# Reading a nanobody interface with RteC, round by round

The target is RteC from Dysgonomonas, possibly a single domain of it: MYCQKAIVVIGIELSLLEKHFCHPERFIKEQTLKSNLYVIPRSKDLGIVALVEIAESLFLSKGILNSEGKPASRKQIANIFELMFNVSFGDIYKKADEIYRRKPFNLTKALDALKFLLSKESRRRDEL

The starting binder is a 126-residue nanobody: QVQLVESGGGLVQPGGSLRLSCAASGSDSDYLIMGWYRQAPGKQRELVAHISFDGRTDYADSVKGRFTISRDNAKNTVYLQMNSLKPEDTAVYYCNEPPLFFDFDDDDEDLEDFSWGQGTQVTVSS

Predicted starting complex, target first:
């Protein structure tokens, strides 16, 4: 608990070692973390449907882990997206099922758009 | 804002062929997906075909097997090869680019959000 701004608080007596190894996030304080980010839920912009597709893809990767070191559930990943972007997906299992009912052309529409944007920026940088 | 210029329309007899072209130009090129719609007199604009940057395609049932959409990414140009033309294919054909995140499966999506060309007339008549 001494690693946060306790260094500042005890600026009088502090020995030389506090400068190296304070890690305040290990001792989480009571605070509310809120995002001020949002998306506009319209089809021509990145919106709720795109966020659900991204969250489902992350779930399938099995690379997002919970505190027990196991793959996080679809619901857990969705909850974080909802907090990050101040949106509601509603029933995430129903939303995920809707993805798999898409026509093949439309299955990965949001991921395709994001891949395209990244590739376009990479080409732009190569031309500098 | 993409600018789309169609060409290749005309008058053709039933069973004939035409090839439409759509040259895209403009800003940052949200050229991920391009397509063709058509509008017959007195009817609503309807999908004909669309193609993604990586070559995936989708067709209306009424044109499958007869029409082929393709693209040349180096020229930012999309083509519609129309074979075995029928009188019911008579329409103004519009090239389009939907918004980057457009949902083709959502009936509530607004086609006015598309970028549209001015259209090229195709007439199939004996």
């Amino acid at each position: 608990m001494y690693c946060q701004k306790a260094i500042v608080v005890i600026g009088i007596e502090l020995s030389l070692l506090e400068k190296h190894f304070c890690h305040p996030e290990r001792f989480i304080k009571e605070q509310t973390l809120k995002s001020n980010l949002y998306v506009i839920p319209r089809s021509k912009d990145l919106g709720i449907v795109a966020l659900v597709e991204i969250a489902e893809s992350l779930f399938l990767s099995k690379g997002i882990l919970n505190s027990e070191g196991k793959p996080a559930s679809r619901k857990q990943i969705a909850n974080i997206f909802e907090l990050m972007f101040n949106v509601s997906f509603g029933d995430i299992y129903k939303k995920a099922d809707e993805i798999y009912r898409r026509k093949p052309f439309n299955l990965t529409k949001a991921l395709d758009a994001l891949k395209f944007l990244l590739s376009k920026e990479s080409r732009r940088r190569d031309e500098l | 804002q993409v600018q789309l210029v169609e060409s290749g329309g005309g008058l053709v007899q039933p069973g004939g062929s035409l090839r439409l072209s759509c040259a895209a130009s403009g800003s940052d090129s949200d050229y991920l997906i391009m397509g063709w719609y058509r509008q017959a007199p007195g009817k609503q604009r309807e999908l004909v075909a669309h193609i993604s940057f990586d070559g995936r395609t989708d067709y209306a049932d009424s044109v499958k097997g007869r029409f082929t959409i393709s693209r040349d990414n180096a020229k930012n140009t999309v083509y519609l090869q129309m074979n075995s033309l029928k009188p019911e294919d008579t329409a103004v054909y519009y090239c389009n680019e939907p918004p980057l995140f457009f949902d083709f499966d959502d009936d509530d999506e607004d086609l006015e959000d598309f970028s549209w060309g001015q259209g090229t007339q195709v007439t199939v008549s004996s």

Numbering is sequential along each chain, not an antibody scheme. The nanobody's binding loops, CDR1 to CDR3, initially meet a target loop around S43–L46 and a largely helical stretch from R102 to L117. Structures and binding changes alike are computed predictions, not laboratory measurements.

Every mutation is in the binder, and each round modifies the best design so far, called the parent sequence.

## Round 1

What do F101->G and E109->S do in CDR3? F101 rests against target D45, L46, A110 and A113, while E109 has no stable contact.

The modelled interaction gets much weaker, and both are dropped. G101 only grazes the target, and S109 makes no lasting contact. Removing the ring probably leaves a hydrophobic patch unfilled.

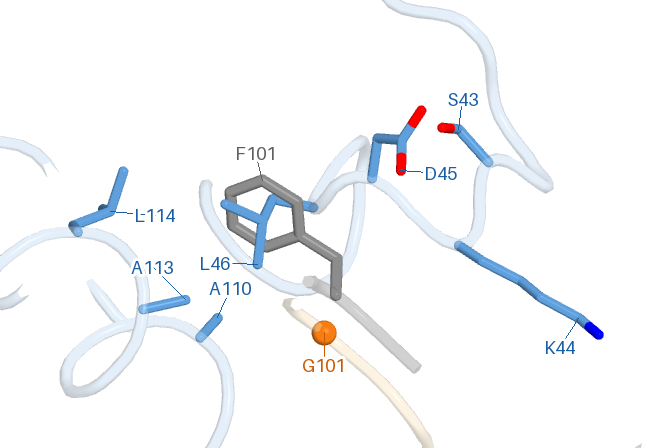
F101->G near target D45, L46, A110 and A113, with the old side chain gray, the new orange and target residues blue. In every panel, a dashed line is a polar contact in that particular model; the description keeps to bonds found in a majority of the models.

## Round 2

How do L32->I and I51->A fare? In CDR1, L32 contacts target A113 and F116; in CDR2, I51 only brushes target F105.

The pair is far inferior by the score and is discarded. I32 meets target D112 and F116 but loses A113, while A51 stays marginal. Isoleucine's earlier branch may fit the helix poorly, though shrinking I51 could also disturb CDR2.

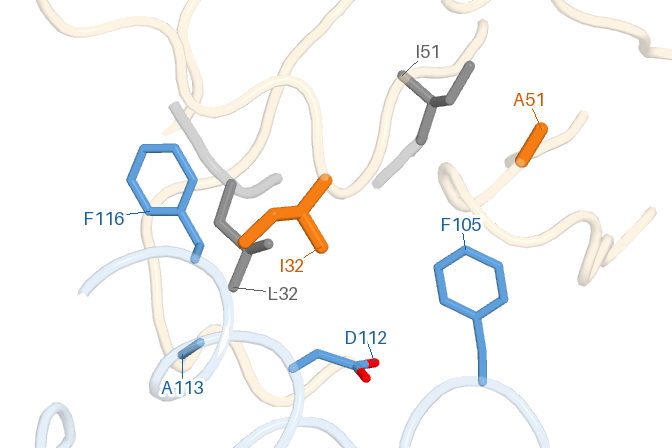
L32->I and I51->A beside target F105, D112, A113 and F116.

## Round 3

What follows from F53->Y, F102->N and D105->P? F53 lies against target F116. In CDR3, F102 forms a backbone hydrogen bond with target S43, and D105 touches target R102 and hydrogen-bonds to N106.

This design is more likely to bind, by the model, and becomes the parent sequence. Y53 keeps its partner, N102 makes a backbone hydrogen bond to target K109, and P105 has no steady contact. Binder F101 now also reaches target L114 and L117, so a reseated CDR3 may explain the gain.

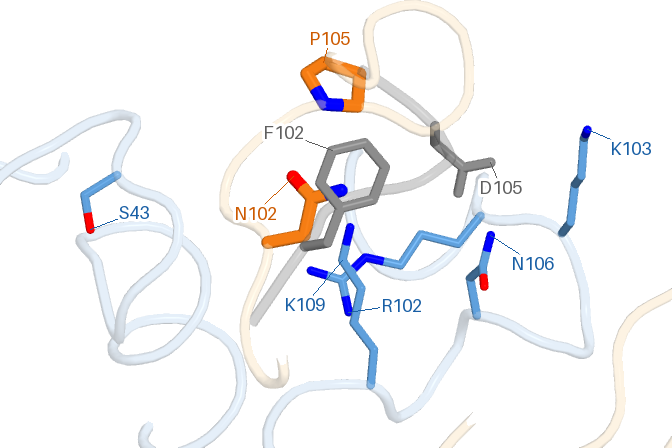
D105->P and F102->N near target S43, R102, N106 and K109.

## Round 4

And D58->L with N102->F? D58 in CDR2 sits against target F105, and N102 bonds through its backbone to target K109.

The modelled interaction gets weaker, so the parent sequence stands. Both contacts survive, although binder S52 loses target F105. The contacts offer little explanation.

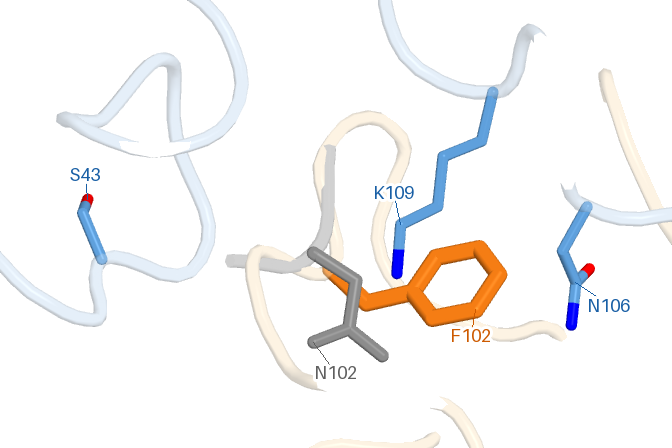
N102->F near target S43, N106 and K109.

## Round 5

Where do I33->V and R56->N lead? I33 in CDR1 touches target F105. R56 in CDR2 hydrogen-bonds to that residue's backbone and forms a salt bridge with target D112.

The result is far inferior by the score, and neither is kept. Neither replacement holds a steady contact. Both probably fall short, and asparagine also lacks the charge to pair with aspartate.

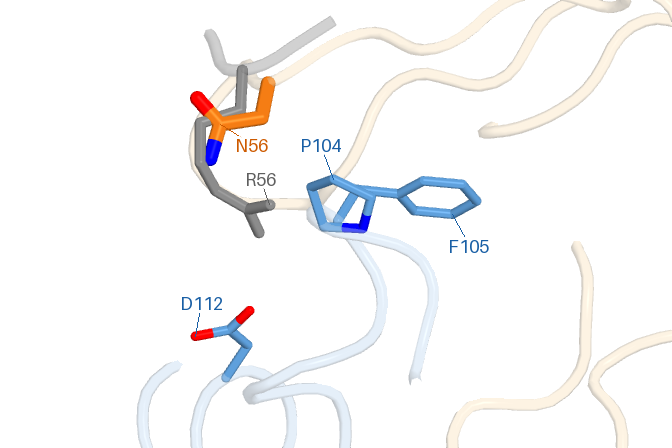
R56->N near target P104, F105 and D112.

## Round 6

What about D54->E in CDR2 and E109->Y in CDR3? Neither original residue has a stable target contact.

The modelled interaction gets stronger, and both join the parent sequence. E54 just reaches target K115, while Y109 has no steady partner. Binder P105 gains target V49 and E98. The longer acid may suit the lysine, or the benefit may come indirectly through CDR3.

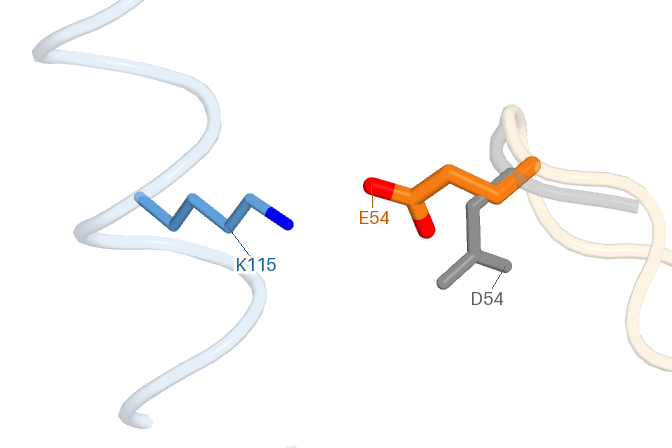
D54->E beside target K115.

## Round 7

How does the model respond to Y31->F, S52->E and D58->E? Y31 in CDR1 has no steady contact. S52 and D58 both touch target F105, and D58 also pairs with target K103.

The trio is superior by the score and is carried forward. F31 brushes target F116, and both glutamates contact F105, though the K103 bridge goes. Binder D28 now pairs with target K120, and binder D30 switches from K120 to R123. Better charge pairing by CDR1 may help, but no single mutation can be credited.

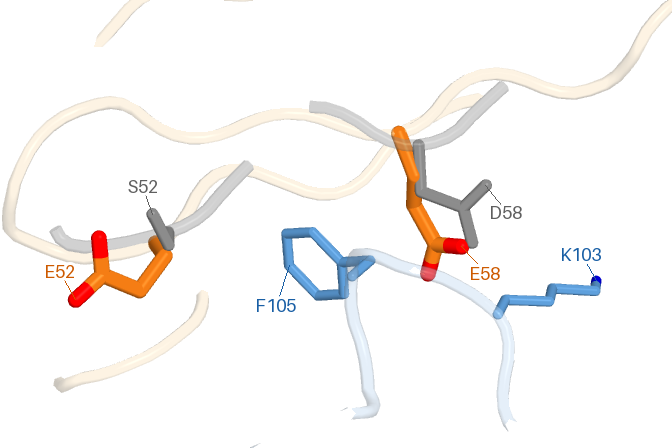
D58->E and S52->E near target K103 and F105.

## Round 8

What comes of L100->Y and D103->S in CDR3? L100 contacts target A113 and L117. D103 nestles against target P41, G47 and V49, hydrogen-bonding to the backbone of I48 and V49.

The design is less likely to bind, by the model, and is set aside. Y100 trades target A113 for F116, and S103 shifts to target R42 and S43. Serine probably cannot replace a carboxylate that accepts several backbone hydrogen bonds, and tyrosine may be too bulky.

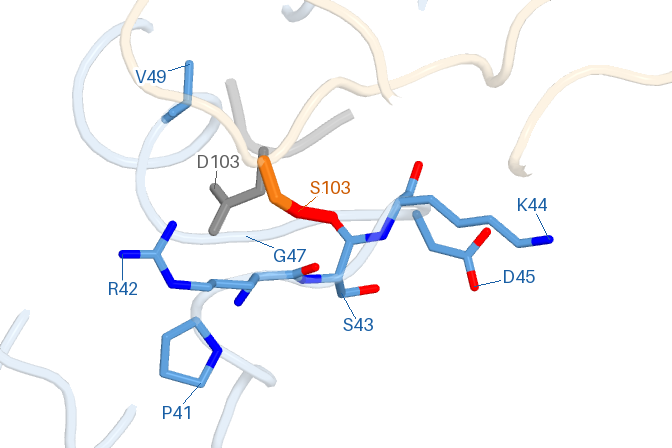
D103->S near target P41, R42, S43, G47 and V49.

## Round 9

Next in CDR3, what of N102->R, D106->Y and D107->W? N102 and the backbone of D106 hydrogen-bond to target K109. D107 touches target R102 and bonds to N106 and the K103 backbone.

This version is inferior by the score and is not retained. R102 bonds to target N106 and K109, and Y106 meets target R101 and R102, but W107 has no steady contact. Removing two acids and adding arginine probably suits this basic surface poorly.

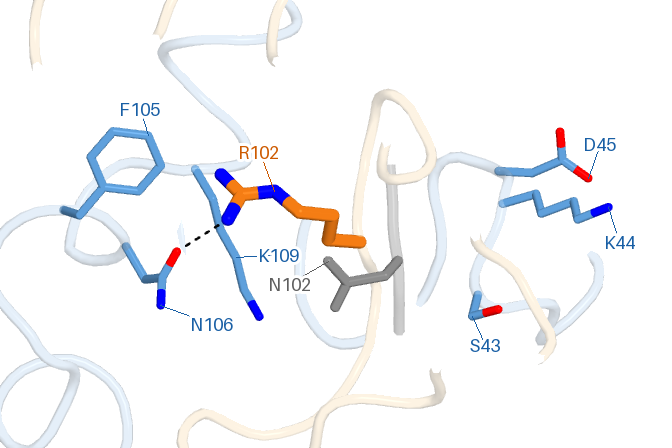
N102->R near target S43, F105, N106 and K109.

## Round 10

What happens with D30->W, E54->D and D107->K? D30 touches target F116 and pairs with R123, E54 now pairs with target K115, and D107 engages target R102, K103 and N106.

The modelled interaction gets much weaker, leaving the parent sequence unchanged. W30 lies against target F116, K120 and R123, D54 loses its partner, and K107 only grazes target K109. The added packing apparently cannot offset the lost salt bridges and hydrogen bonds.

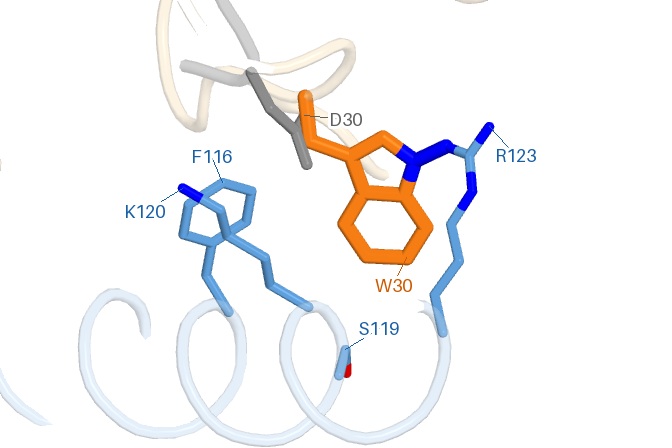
D30->W beside target F116, K120 and R123.

## Round 11

How do D30->H and R56->N play out? D30 bridges to target R123 and touches F116; R56 holds target D112 and the F105 backbone.

The pair is less likely to bind, by the model, and is dropped. H30 merely brushes target F116, and N56 target F105. Losing both salt bridges is a plausible cause.

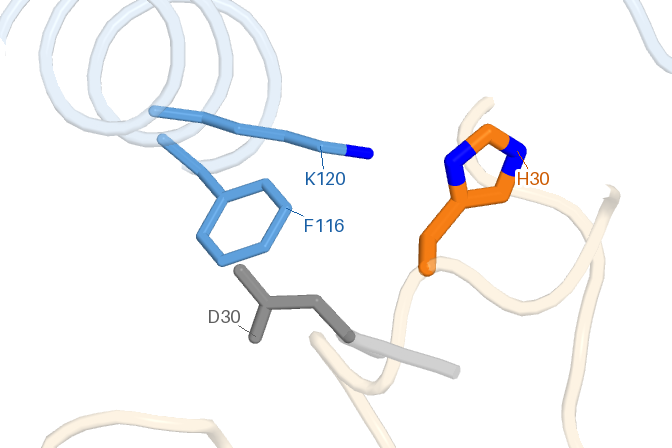
D30->H near target F116 and K120, with the old binder laid onto the new pose.

## Round 12

And D30->E, Y53->N and D106->E? D30 and Y53 each contact target F116 and R123, while D106 bonds through its backbone to target K109.

The score is about level, and the parent sequence stays. E30 preserves both contacts, N53 barely reaches target F116, and E106 pairs with target R101. Either the acids offset the lost ring, or that ring contributes little.

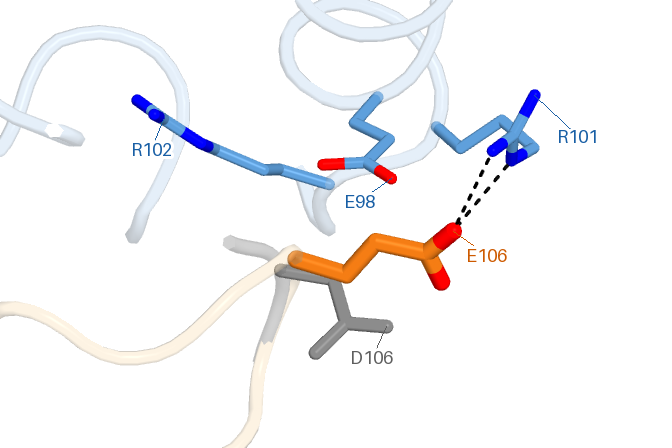
D106->E near target E98, R101 and R102.

## Round 13

What do R56->Q and F101->M bring? R56 engages target D112 and F105, and F101 spans target D45, L46, A113, L114 and L117.

The modelled interaction gets weaker, and neither is adopted. Q56 touches target F105 and bonds to the P104 backbone but makes no salt bridge. M101 misses target L117. Each probably does only part of its predecessor's job.

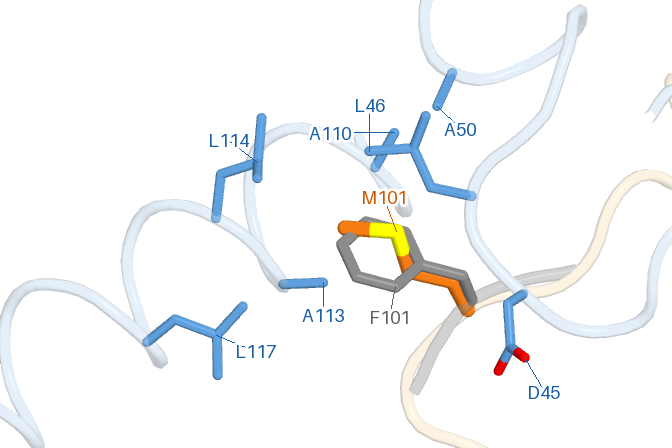
R56->Q's companion mutation F101->M among target D45, L46, A113, L114 and L117.

## Round 14

How about L32->D, E52->D and F101->I? L32 contacts target D112, A113 and F116, E52 touches target F105, and F101 reaches from target D45 and L46 to A113, L114 and L117.

The design is far inferior by the score and is discarded. D32 retains only target F116, D52 barely meets F105, and I101 loses L114 and L117. Reduced hydrophobic packing and a new acid near target D112 probably both hurt.

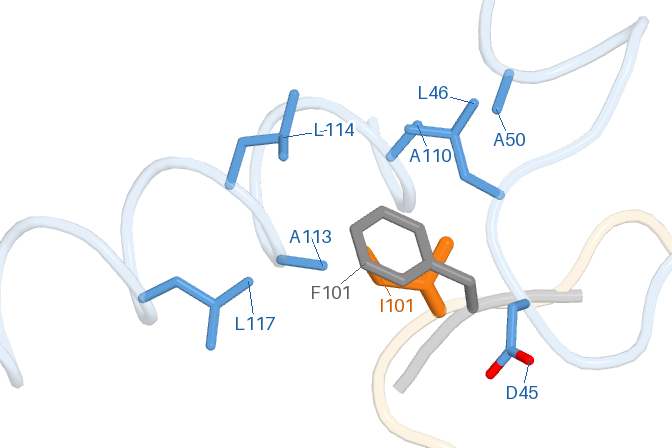
F101->I among target D45, L46, A113, L114 and L117.

## Round 15

What follows from F104->H and P105->F in CDR3? F104 touches target S43 and P105 touches target V49 and E98; they make backbone hydrogen bonds to target K109 and R102, respectively.

The modelled interaction is essentially unchanged, so the parent sequence stays. Both backbone bonds persist. H104 loses target S43, while the binder's new F105 adds target V52 and K95. The backbone may matter more here than the side chains.

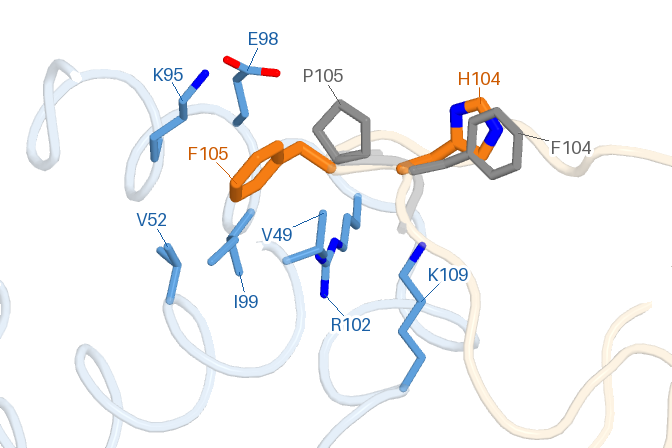
P105->F and F104->H near target V49, V52, K95, E98, R102 and K109.

## What this target wants

The best design comes from round 7 and carries the mutations of rounds 3, 6 and 7. It is far superior to the start by the score, with a confidently predicted interface: QVQLVESGGGLVQPGGSLRLSCAASGSDSDFLIMGWYRQAPGKQRELVAHIEYEGRTEYADSVKGRFTISRDNAKNTVYLQMNSLKPEDTAVYYCNEPPLFNDFPDDDYDLEDFSWGQGTQVTVSS

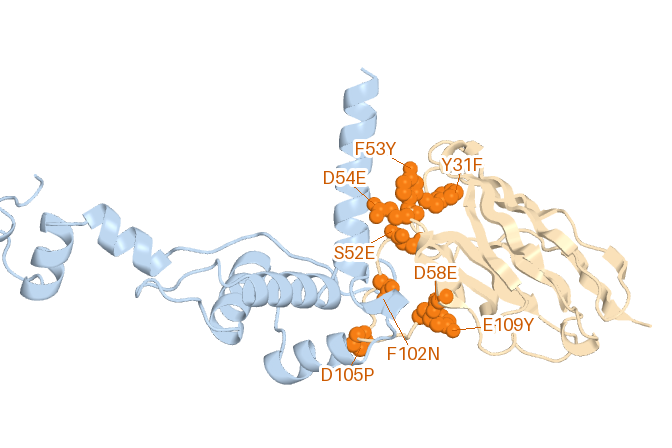
The final complex, with the target pale blue, the binder pale orange and side chains that differ from the start as orange spheres.

Because mutations come in groups, each position's role is an inference. The predictions favor a hydrophobic center: binder F101 between target L46 and the A113–L117 helix face, L32 and L100 on that helix, and I33 against target F105.

Around it, they favor binder R56 to pair with target D112, and D103 to accept hydrogen bonds from the target's I48–V49 backbone. Acids suit binder positions 28, 30, 54 and 107, facing target K120, R123, K115 and R102–K103, respectively. Position 54 appears to need glutamate's reach, whereas 30 seems to accept either acid. Binder positions 53 and 104–106 look more forgiving.

The predictions argue against shrinking F101, replacing L32 or R56, and trading well-placed acids for aromatic or basic side chains along the target's positively charged rim.